Editing a nanobody against a Streptomyces cupin domain

The starting design is a nanobody (VHH) of 120 residues, modelled lying along a strand of a cupin domain-containing protein from Streptomyces. All structures and outcomes here come from computational predictions of the interface, not from measurements. Numbering runs sequentially along each chain, without an antibody scheme.

Target sequence: MRVNTPGEADVFTTATGAMTSLATPSRGTSEVSAWTVHMPAHSRGPLHSVDREQVWLPLSGTLTIEVDGEDRSVAPGQAAILPAGEPRQIRTGEEAAEVVVCMANHCLATVTATGEVRQVPWTE

Starting nanobody: QLQLVESGGGLVQAGGSLRLSCTASGRSLAMGWFRQGPGKEREFVARISLWTGGTYYADSVKGRFTISRDNAKNTLYLQMNSLKSEDTAVYYCAAFRLEEATRPEEAVSWGKGTRVTVSS

The two are predicted to dock like this:
């Protein structure tokens, strides 16, 4: 068994948040990936899809997740199940959020507006 | 370990073009190019986000240089057009974990550099 402790090299910072790799293929997983997400208050992520199912588990702060124009709240103690291929946009309100995300190893993201396919470095 | 290897430098006449390449291994969120002229500090040239594809250029090269990436080949390019003698420098590929990085101290890895000489 293996215990990973994240360092500065495991943190990826975007315009809308910071992702910390914990358990990913490059860090020794063969089947399942997990990382954390920090989103500042009043943040709006991109509208996108991922080719793997993801589970989003807030540890603090409430997320709003938009699918097909419909908003759903996800609070600490709840889990959002985001199907593969389903476009979503993730937002925060008055509070920053800390989230654990899990999915199967290896994914690609698609930017919904352009159809462009992206690698997701914090999951690799 | 993140490793970067540049190629494509050389001697070119003013007004000419060159394309630099940088192959990468490892994880990063953005990649870019810096350059260091004789007796000068390493200066920012261009950056591309590997997450959004967004680009950002130093004013001195805007409109003349184009940064791009082939995600399948994990290769970064810098197309340099309308070259001037002021563009003479060693060009360095850099990788970042910050999407909007522009400063040398923000780089987590550097290539060894490739020399570009622009003659009049």
């Amino acid at each position: 068994m293996r215990v990973n402790t994240p360092g500065e090299a495991d943190v990826f910072t975007t315009a809308t948040g910071a992702m910390t790799s914990l358990a990913t293929p490059s860090r020794g997983t063969s089947e399942v990936s997990a990382w954390t997400v920090h989103m500042p208050a009043h943040s709006r992520g991109p509208l996108h899809s991922v080719d793997r199912e993801q589970v989003w588990l807030p540890l603090s702060g409430t997320l709003t997740i938009e699918v097909d124009g419909e908003d759903r709240s996800v609070a600490p103690g709840q889990a959002a199940i985001l199907p593969a291929g389903e476009p979503r946009q993730i937002r925060t309100g008055e509070e920053a959020a800390e989230v654990v995300v899990c999915m199967a190893n290896h994914c690609l993201a698609t930017v919904t507006a352009t159809g462009e396919v992206r690698q997701v470095p914090w999951t690799e | 370990q993140l490793q970067l290897v540049e190629s494509g430098g050389g001697l070119v006449q003013a007004g000419g073009s060159l394309r630099l390449s940088c192959t990468a291994s490892g994880r990063s969120l953005a990649m870019g190019w810096f350059r260091q002229g004789p007796g000068k500090e390493r200066e920012f040239v261009a950056r591309i986000s590997l997450w959004t594809g967004g680009t950002y250029y130093a004013d001195s090269v805007k409109g003349r240089f184009t940064i791009s990436r082939d995600n399948a080949k994990n290769t970064l390019y810098l197309q340099m057009n309308s070259l001037k003698s002021e563009d003479t420098a060693v060009y360095y590929c850099a990788a970042f974990r910050l999407e909007e990085a522009t400063r040398p101290e923000e780089a987590v890895s550097w290539g060894k550099g490739t020399r570009v000489t622009v003659s009049s």

Binder R97 and E99 both form backbone-to-backbone hydrogen bonds with target T13, while binder L98 rests against that threonine. R97 also lies against target A9 and F12 and hydrogen-bonds to the backbone of E8. E99 touches target T14 and hydrogen-bonds to the backbone of A15.

Binder L29 sits between the target strand, at F12, T13 and T14, and the helical P121 and W122. Binder W51 covers target T14, A109, V120 and W122. Binder R27 forms a salt bridge with target D10, hydrogen-bonds to S21 and touches F12 and E124, with the target's own R27 placing a like charge nearby. Each round edits the binder, starting from the best design so far.

Round 1 changes L to F at position 29 and R to K at position 97. With these edits applied, predicted binding is greatly reduced. The variant has no reliable placement, so any explanation is an inference from the old contacts. Phenylalanine may crowd the space between target F12 and W122, while lysine keeps arginine's charge but lacks its flat, hydrogen-bonding guanidinium group.

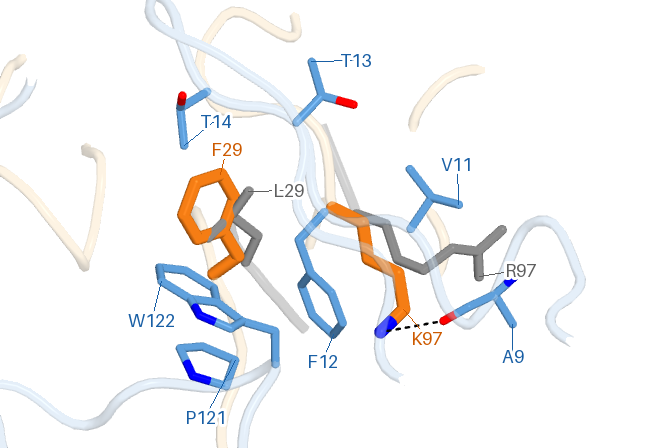
L to F at position 29 and R to K at position 97 near target A9, F12 and W122, with old side chains gray, new ones orange and target residues blue. Here and below, any dashes link polar atoms that lie close in one sampled model; the text goes by what most predictions agree on, which may be fewer bonds.

Round 2 changes S to R at position 28, L to D at position 29 and W to Y at position 51. This binder falls far short of the starting design in the prediction, and its position is uncertain. S28 only grazes target F12 and P121, so likelier causes are a charge in leucine's largely nonpolar site or a smaller ring against target W122.

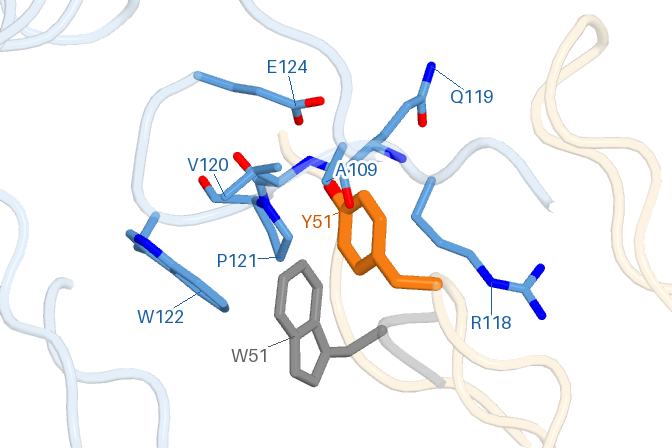
W to Y at position 51, overlaid on the earlier pose, near target A109, V120 and W122.

Round 3 changes R to I at position 97, L to T at position 98 and E to S at position 99. Together these edits are predicted to disfavor complex formation strongly, and no dependable arrangement emerges. All three positions run alongside target T13. Their backbone could still pair with it, but the shorter side chains probably cannot reach the backbones of target E8 and A15.

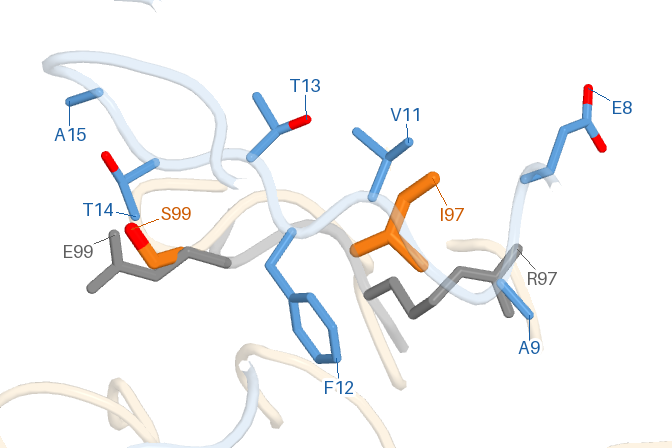
R to I at position 97 and E to S at position 99, near target E8, T13 and A15.

Round 4 changes R to I at position 97 and E to D at position 99. The computed outcome is a large loss of engagement, with the complex unresolved. Aspartate keeps the negative charge but is one methylene shorter, which may matter for reaching target A15. Isoleucine offers no side-chain hydrogen bond to target E8.

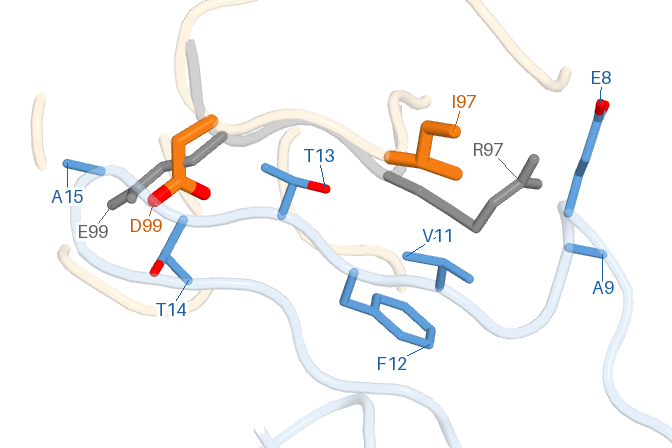
R to I at position 97 and E to D at position 99, overlaid on the earlier pose, near target E8, T13 and A15.

Round 5 changes R to L at position 97 and E to S at position 99. For predicted binding, the pair is highly detrimental, and the new contacts cannot be trusted. Leucine might imitate arginine's hydrocarbon stem against target F12, but it has no polar tip, and serine offers little surface to target T14.

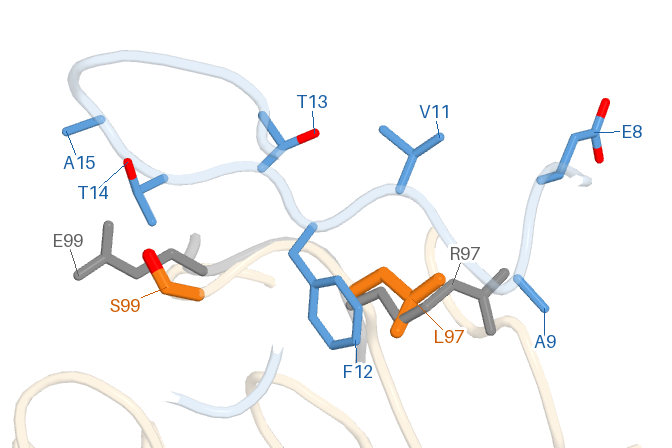
R to L at position 97 and E to S at position 99, near target A9, F12 and T14.

Round 6 changes L to V at position 29, R to Q at position 97 and E to H at position 99. Edited this way, the nanobody is expected to bind far less strongly, and it finds no settled position. Valine may underfill the space beside target F12, while glutamine and histidine, although polar, may present their hydrogen-bonding groups at unsuitable distances.

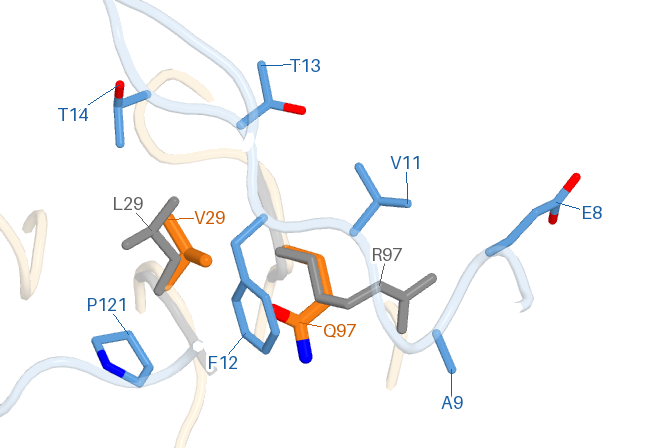
R to Q at position 97 and L to V at position 29, overlaid on the earlier pose, near target E8, F12 and P121.

Round 7 changes R to K at position 27 and E to I at position 99. With both applied, modelled binding drops sharply and the placement becomes unreliable. Lysine could still pair with target D10 but may struggle to engage S21 as well. Isoleucine's side chain cannot replace glutamate's hydrogen bond to the target backbone.

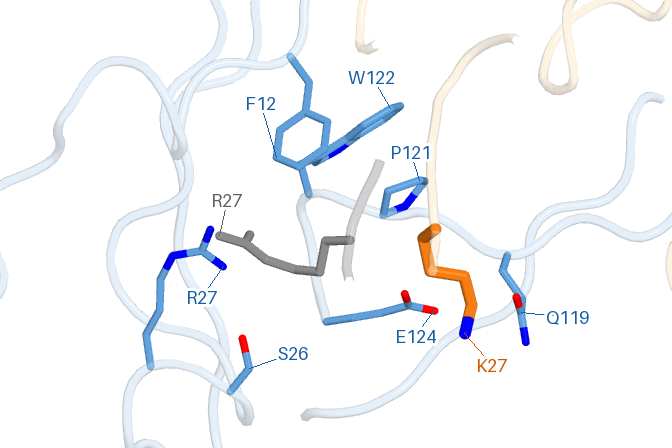
R to K at binder position 27, near target F12, R27 and E124.

Round 8 changes W to F at position 51 and R to K at position 97. The binder bearing them is predicted to underperform the starting design badly, with no clear docking arrangement. Both edits preserve chemical class, which suggests that size or hydrogen-bonding geometry matters at one position or both. Phenylalanine may be too small to span target T14, A109, V120 and W122.

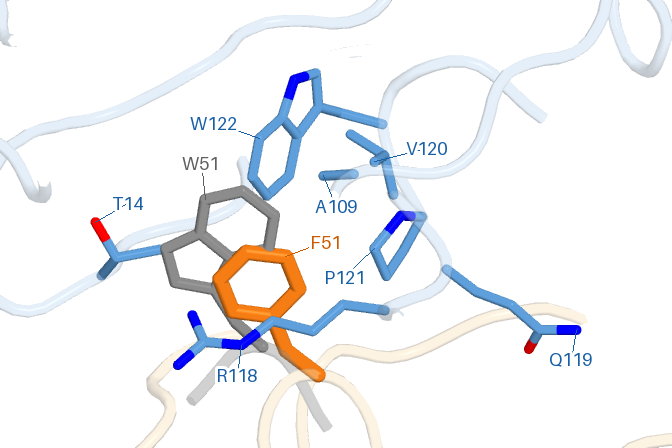
W to F at position 51, near target T14, A109, V120 and W122.

Round 9 changes R to Q at position 27 and R to G at position 97. In the prediction these edits heavily disfavor complex formation and leave the orientation in doubt. Neutral glutamine cannot form the salt bridge with target D10. Glycine removes the side chain lying on target A9 and F12 and may loosen the backbone that pairs with T13.

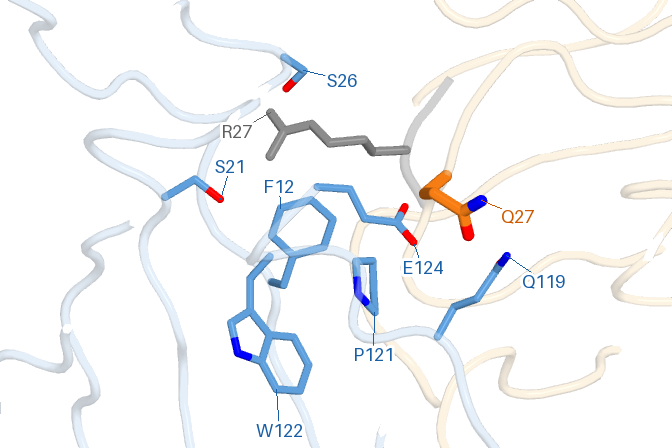
R to Q at position 27, overlaid on the earlier pose, near target F12, S21 and E124.

Round 10 changes S to V at position 28, R to G at position 97 and E to Y at position 100. The result is a large loss in predicted engagement, without a credible bound structure. Since binder S28 and E100 hardly meet the target, losing R97 is the most plausible cause, although it is not isolated. The starting design remains the best design so far.

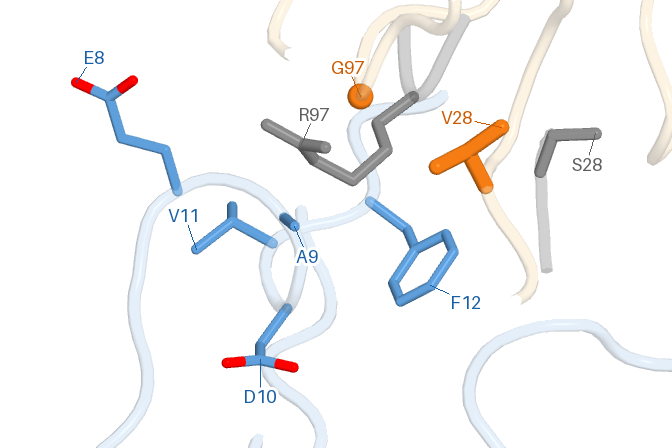
R to G at position 97 and S to V at position 28, near target E8, A9 and F12.

Round 11 changes S to T at position 28 and E to L at position 100. For predicted binding the pair is beneficial, and both edits are carried forward. Where glutamate only brushes target A15, leucine rests against it, plausibly a better match for alanine's methyl group. T28 stays marginal, just reaching target P121. Elsewhere, binder R27 is no longer close to the like charge of target R27, and binder L29 loses contact with target P121 and W122. Neither edit can be credited alone.

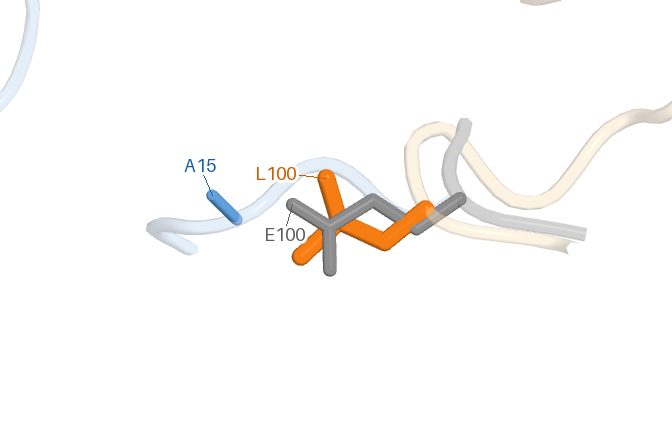
E to L at position 100, beside target A15.

Round 12 changes T to I at position 52 and L to N at position 98. So edited, the nanobody is expected to bind more strongly, and it becomes the best design so far. Threonine scarcely reaches target R118, whereas isoleucine settles against P46 in a target loop, whose nonpolar ring probably suits it. N98 touches target T13 as leucine does. Binder R27 also trades its salt bridge with target D10 for one with E124, leaving F12 and P121 for Q119, and binder L29 regains target P121. The gain may therefore have several sources.

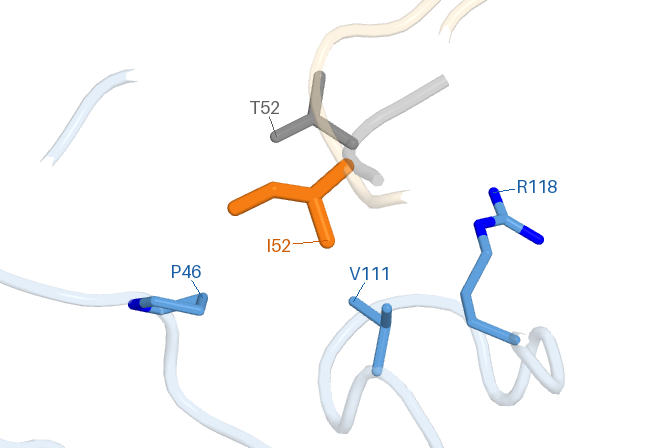
T to I at position 52, near target P46, V111 and R118.

Round 13 changes I to F at position 52, E to R at position 105 and V to Q at position 108. With these applied, predicted binding is enhanced, and all three are kept. Phenylalanine retains target P46 and extends to the strand residues H48 and V111, a surface that seems to suit a broad aromatic ring. Binder W51 picks up target V120, while binder R27 and L29 lose target Q119 and T13 respectively. Positions 105 and 108 make no persistent target contact before or after, so F52 is the likeliest contributor, though indirect effects remain possible.

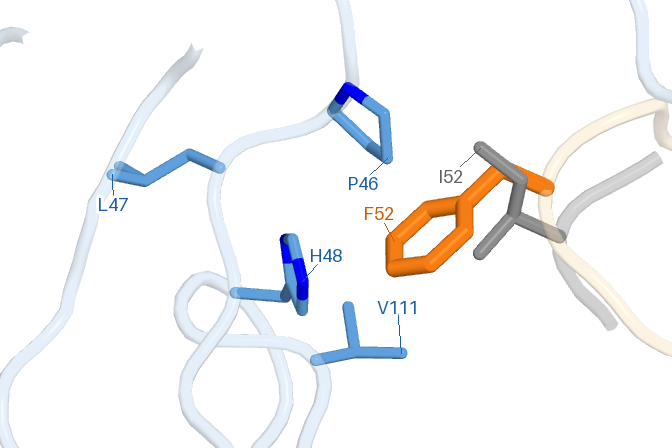
I to F at position 52, near target P46, H48 and V111.

Round 14 changes W to E at position 51 and L to V at position 100. This binder is computed to perform far below the best design so far and cannot be placed with confidence. By now W51 touches target T14, A109, R118, V120 and W122, and its backbone hydrogen-bonds to R118. A smaller, charged glutamate probably covers this patch poorly, even with an arginine nearby. Valine may also fall short of target A15.

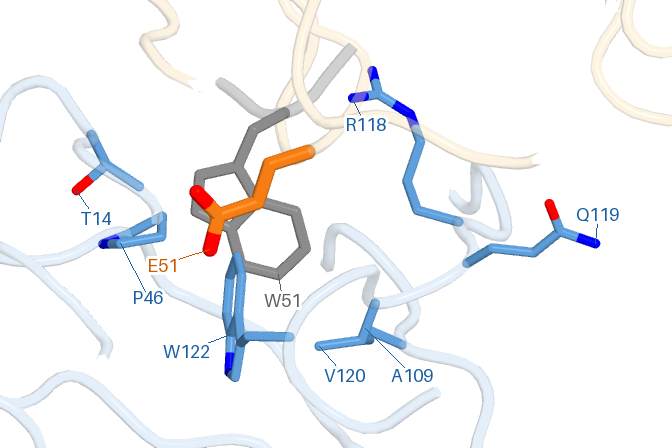
W to E at position 51, near target A109, R118, V120 and W122.

Round 15 changes R to Y at position 27, R to D at position 97 and E to K at position 99. These edits are predicted to work strongly against complex formation, and no firm placement results. Before editing, binder R27 lies against target E124 and hydrogen-bonds to the backbone of P121, while binder R97 bonds to the backbone of target A9. Tyrosine may not reproduce the first arrangement, and the two charge reversals swap hydrogen-bond donors and acceptors along the target strand.

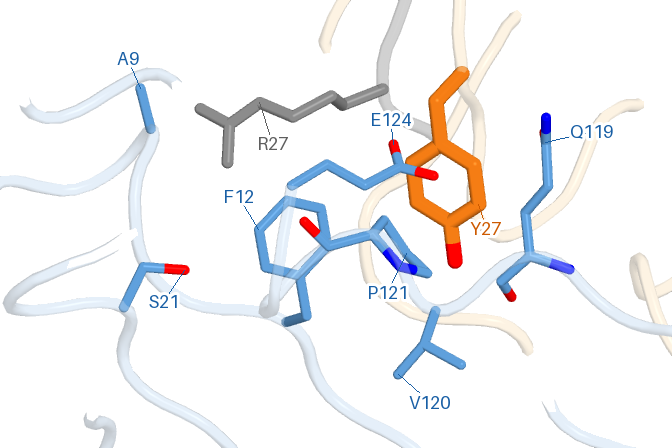
R to Y at position 27, overlaid on the earlier pose, near target F12, P121 and E124.

Round 16 changes L to K at position 29 and N to L at position 98. The modelled outcome is a large loss of engagement, with no trustworthy new contacts. Leucine at 98 is already accommodated in the starting design, so suspicion falls on lysine, which would bring a charge among the rings of target F12, P121 and W122.

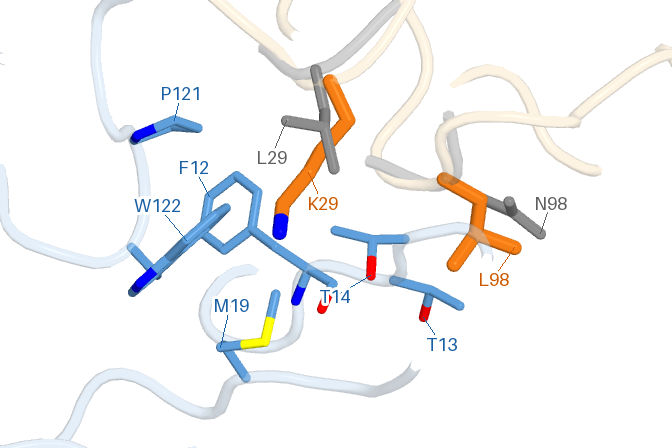
L to K at position 29 and N to L at position 98, overlaid on the earlier pose, near target F12, T13 and W122.

Round 17 changes W to Y at position 51 and L to Y at position 100. For predicted binding, the combination is severely detrimental. Y51 keeps target T14, R118 and W122, along with the backbone hydrogen bond, but loses A109 and V120. Binder L29 also loses target W122. Y100 retains target A15 and adds T14. The thinner nonpolar coverage around position 51 is a plausible cause, although the two edits are not separated.

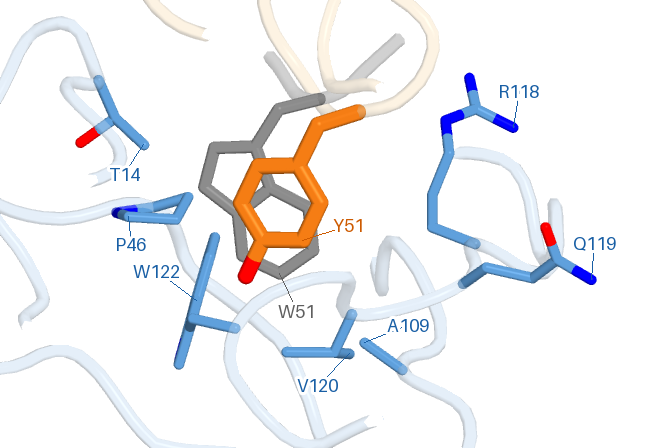
W to Y at position 51, near target T14, A109, V120 and W122.

Round 18 changes L to K at position 50 and F to V at position 52. With these edits the nanobody is expected to bind much less strongly. Valine holds target P46 but gives up H48 and V111. Lysine, like leucine, only skims target R118, now also brushing Q119, and its charge may be unwelcome there. Binder W51 gains target P46 and H48 but loses V120, binder L29 loses target W122, and binder R97 adds a hydrogen bond to the backbone of target E8. The new contacts apparently do not compensate for those lost.

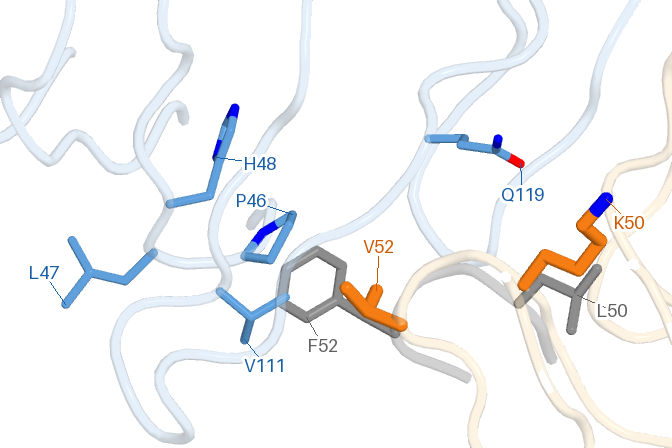
F to V at position 52 and L to K at position 50, near target P46, H48, V111 and Q119.

The best design overall is the one from round 13, with a confidently modelled interface and predicted binding far better than at the start. It differs from the starting nanobody by T28, F52, N98, L100, R105 and Q108.

Final nanobody: QLQLVESGGGLVQAGGSLRLSCTASGRTLAMGWFRQGPGKEREFVARISLWFGGTYYADSVKGRFTISRDNAKNTLYLQMNSLKSEDTAVYYCAAFRNELATRPREAQSWGKGTRVTVSS

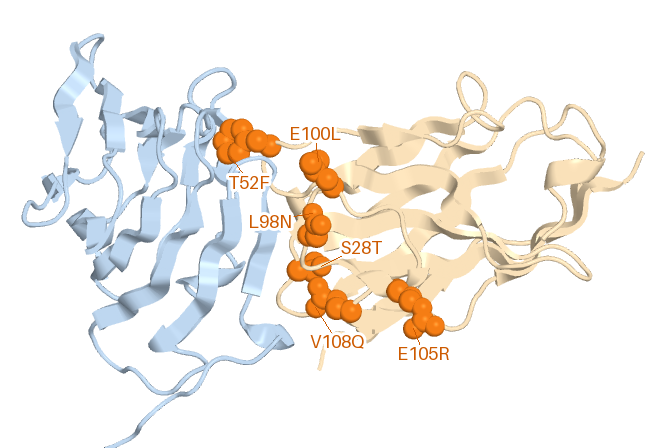
The whole final complex, with the target pale blue, the binder pale orange and side chains that differ from the start as orange spheres.

The predictions favor a binder that pairs its backbone with target T13 and flanks that pairing with long, hydrogen-bonding side chains: arginine at 97 toward target A9 and F12, and glutamate at 99 toward target T14 and A15. They also favor broad nonpolar coverage, with leucine at 29 among target F12, P121 and W122, tryptophan at 51 reaching target A109 and V120, and phenylalanine at 52 across target P46, H48 and V111. Arginine at 27 near target E124, asparagine at 98 on target T13 and leucine at 100 on target A15 complete the interface.

The predictions argue against charge at binder positions 29 and 51, smaller side chains at 51 and 52, and shortening or reversing the charge of 97 and 99. Even conservative replacements at 27, 29, 51, 97 and 99 appear only in variants with much poorer predicted binding. Because every round combines edits, these preferences are inferences, and the best-supported choice is to keep those five residues together while extending nonpolar contact beside them.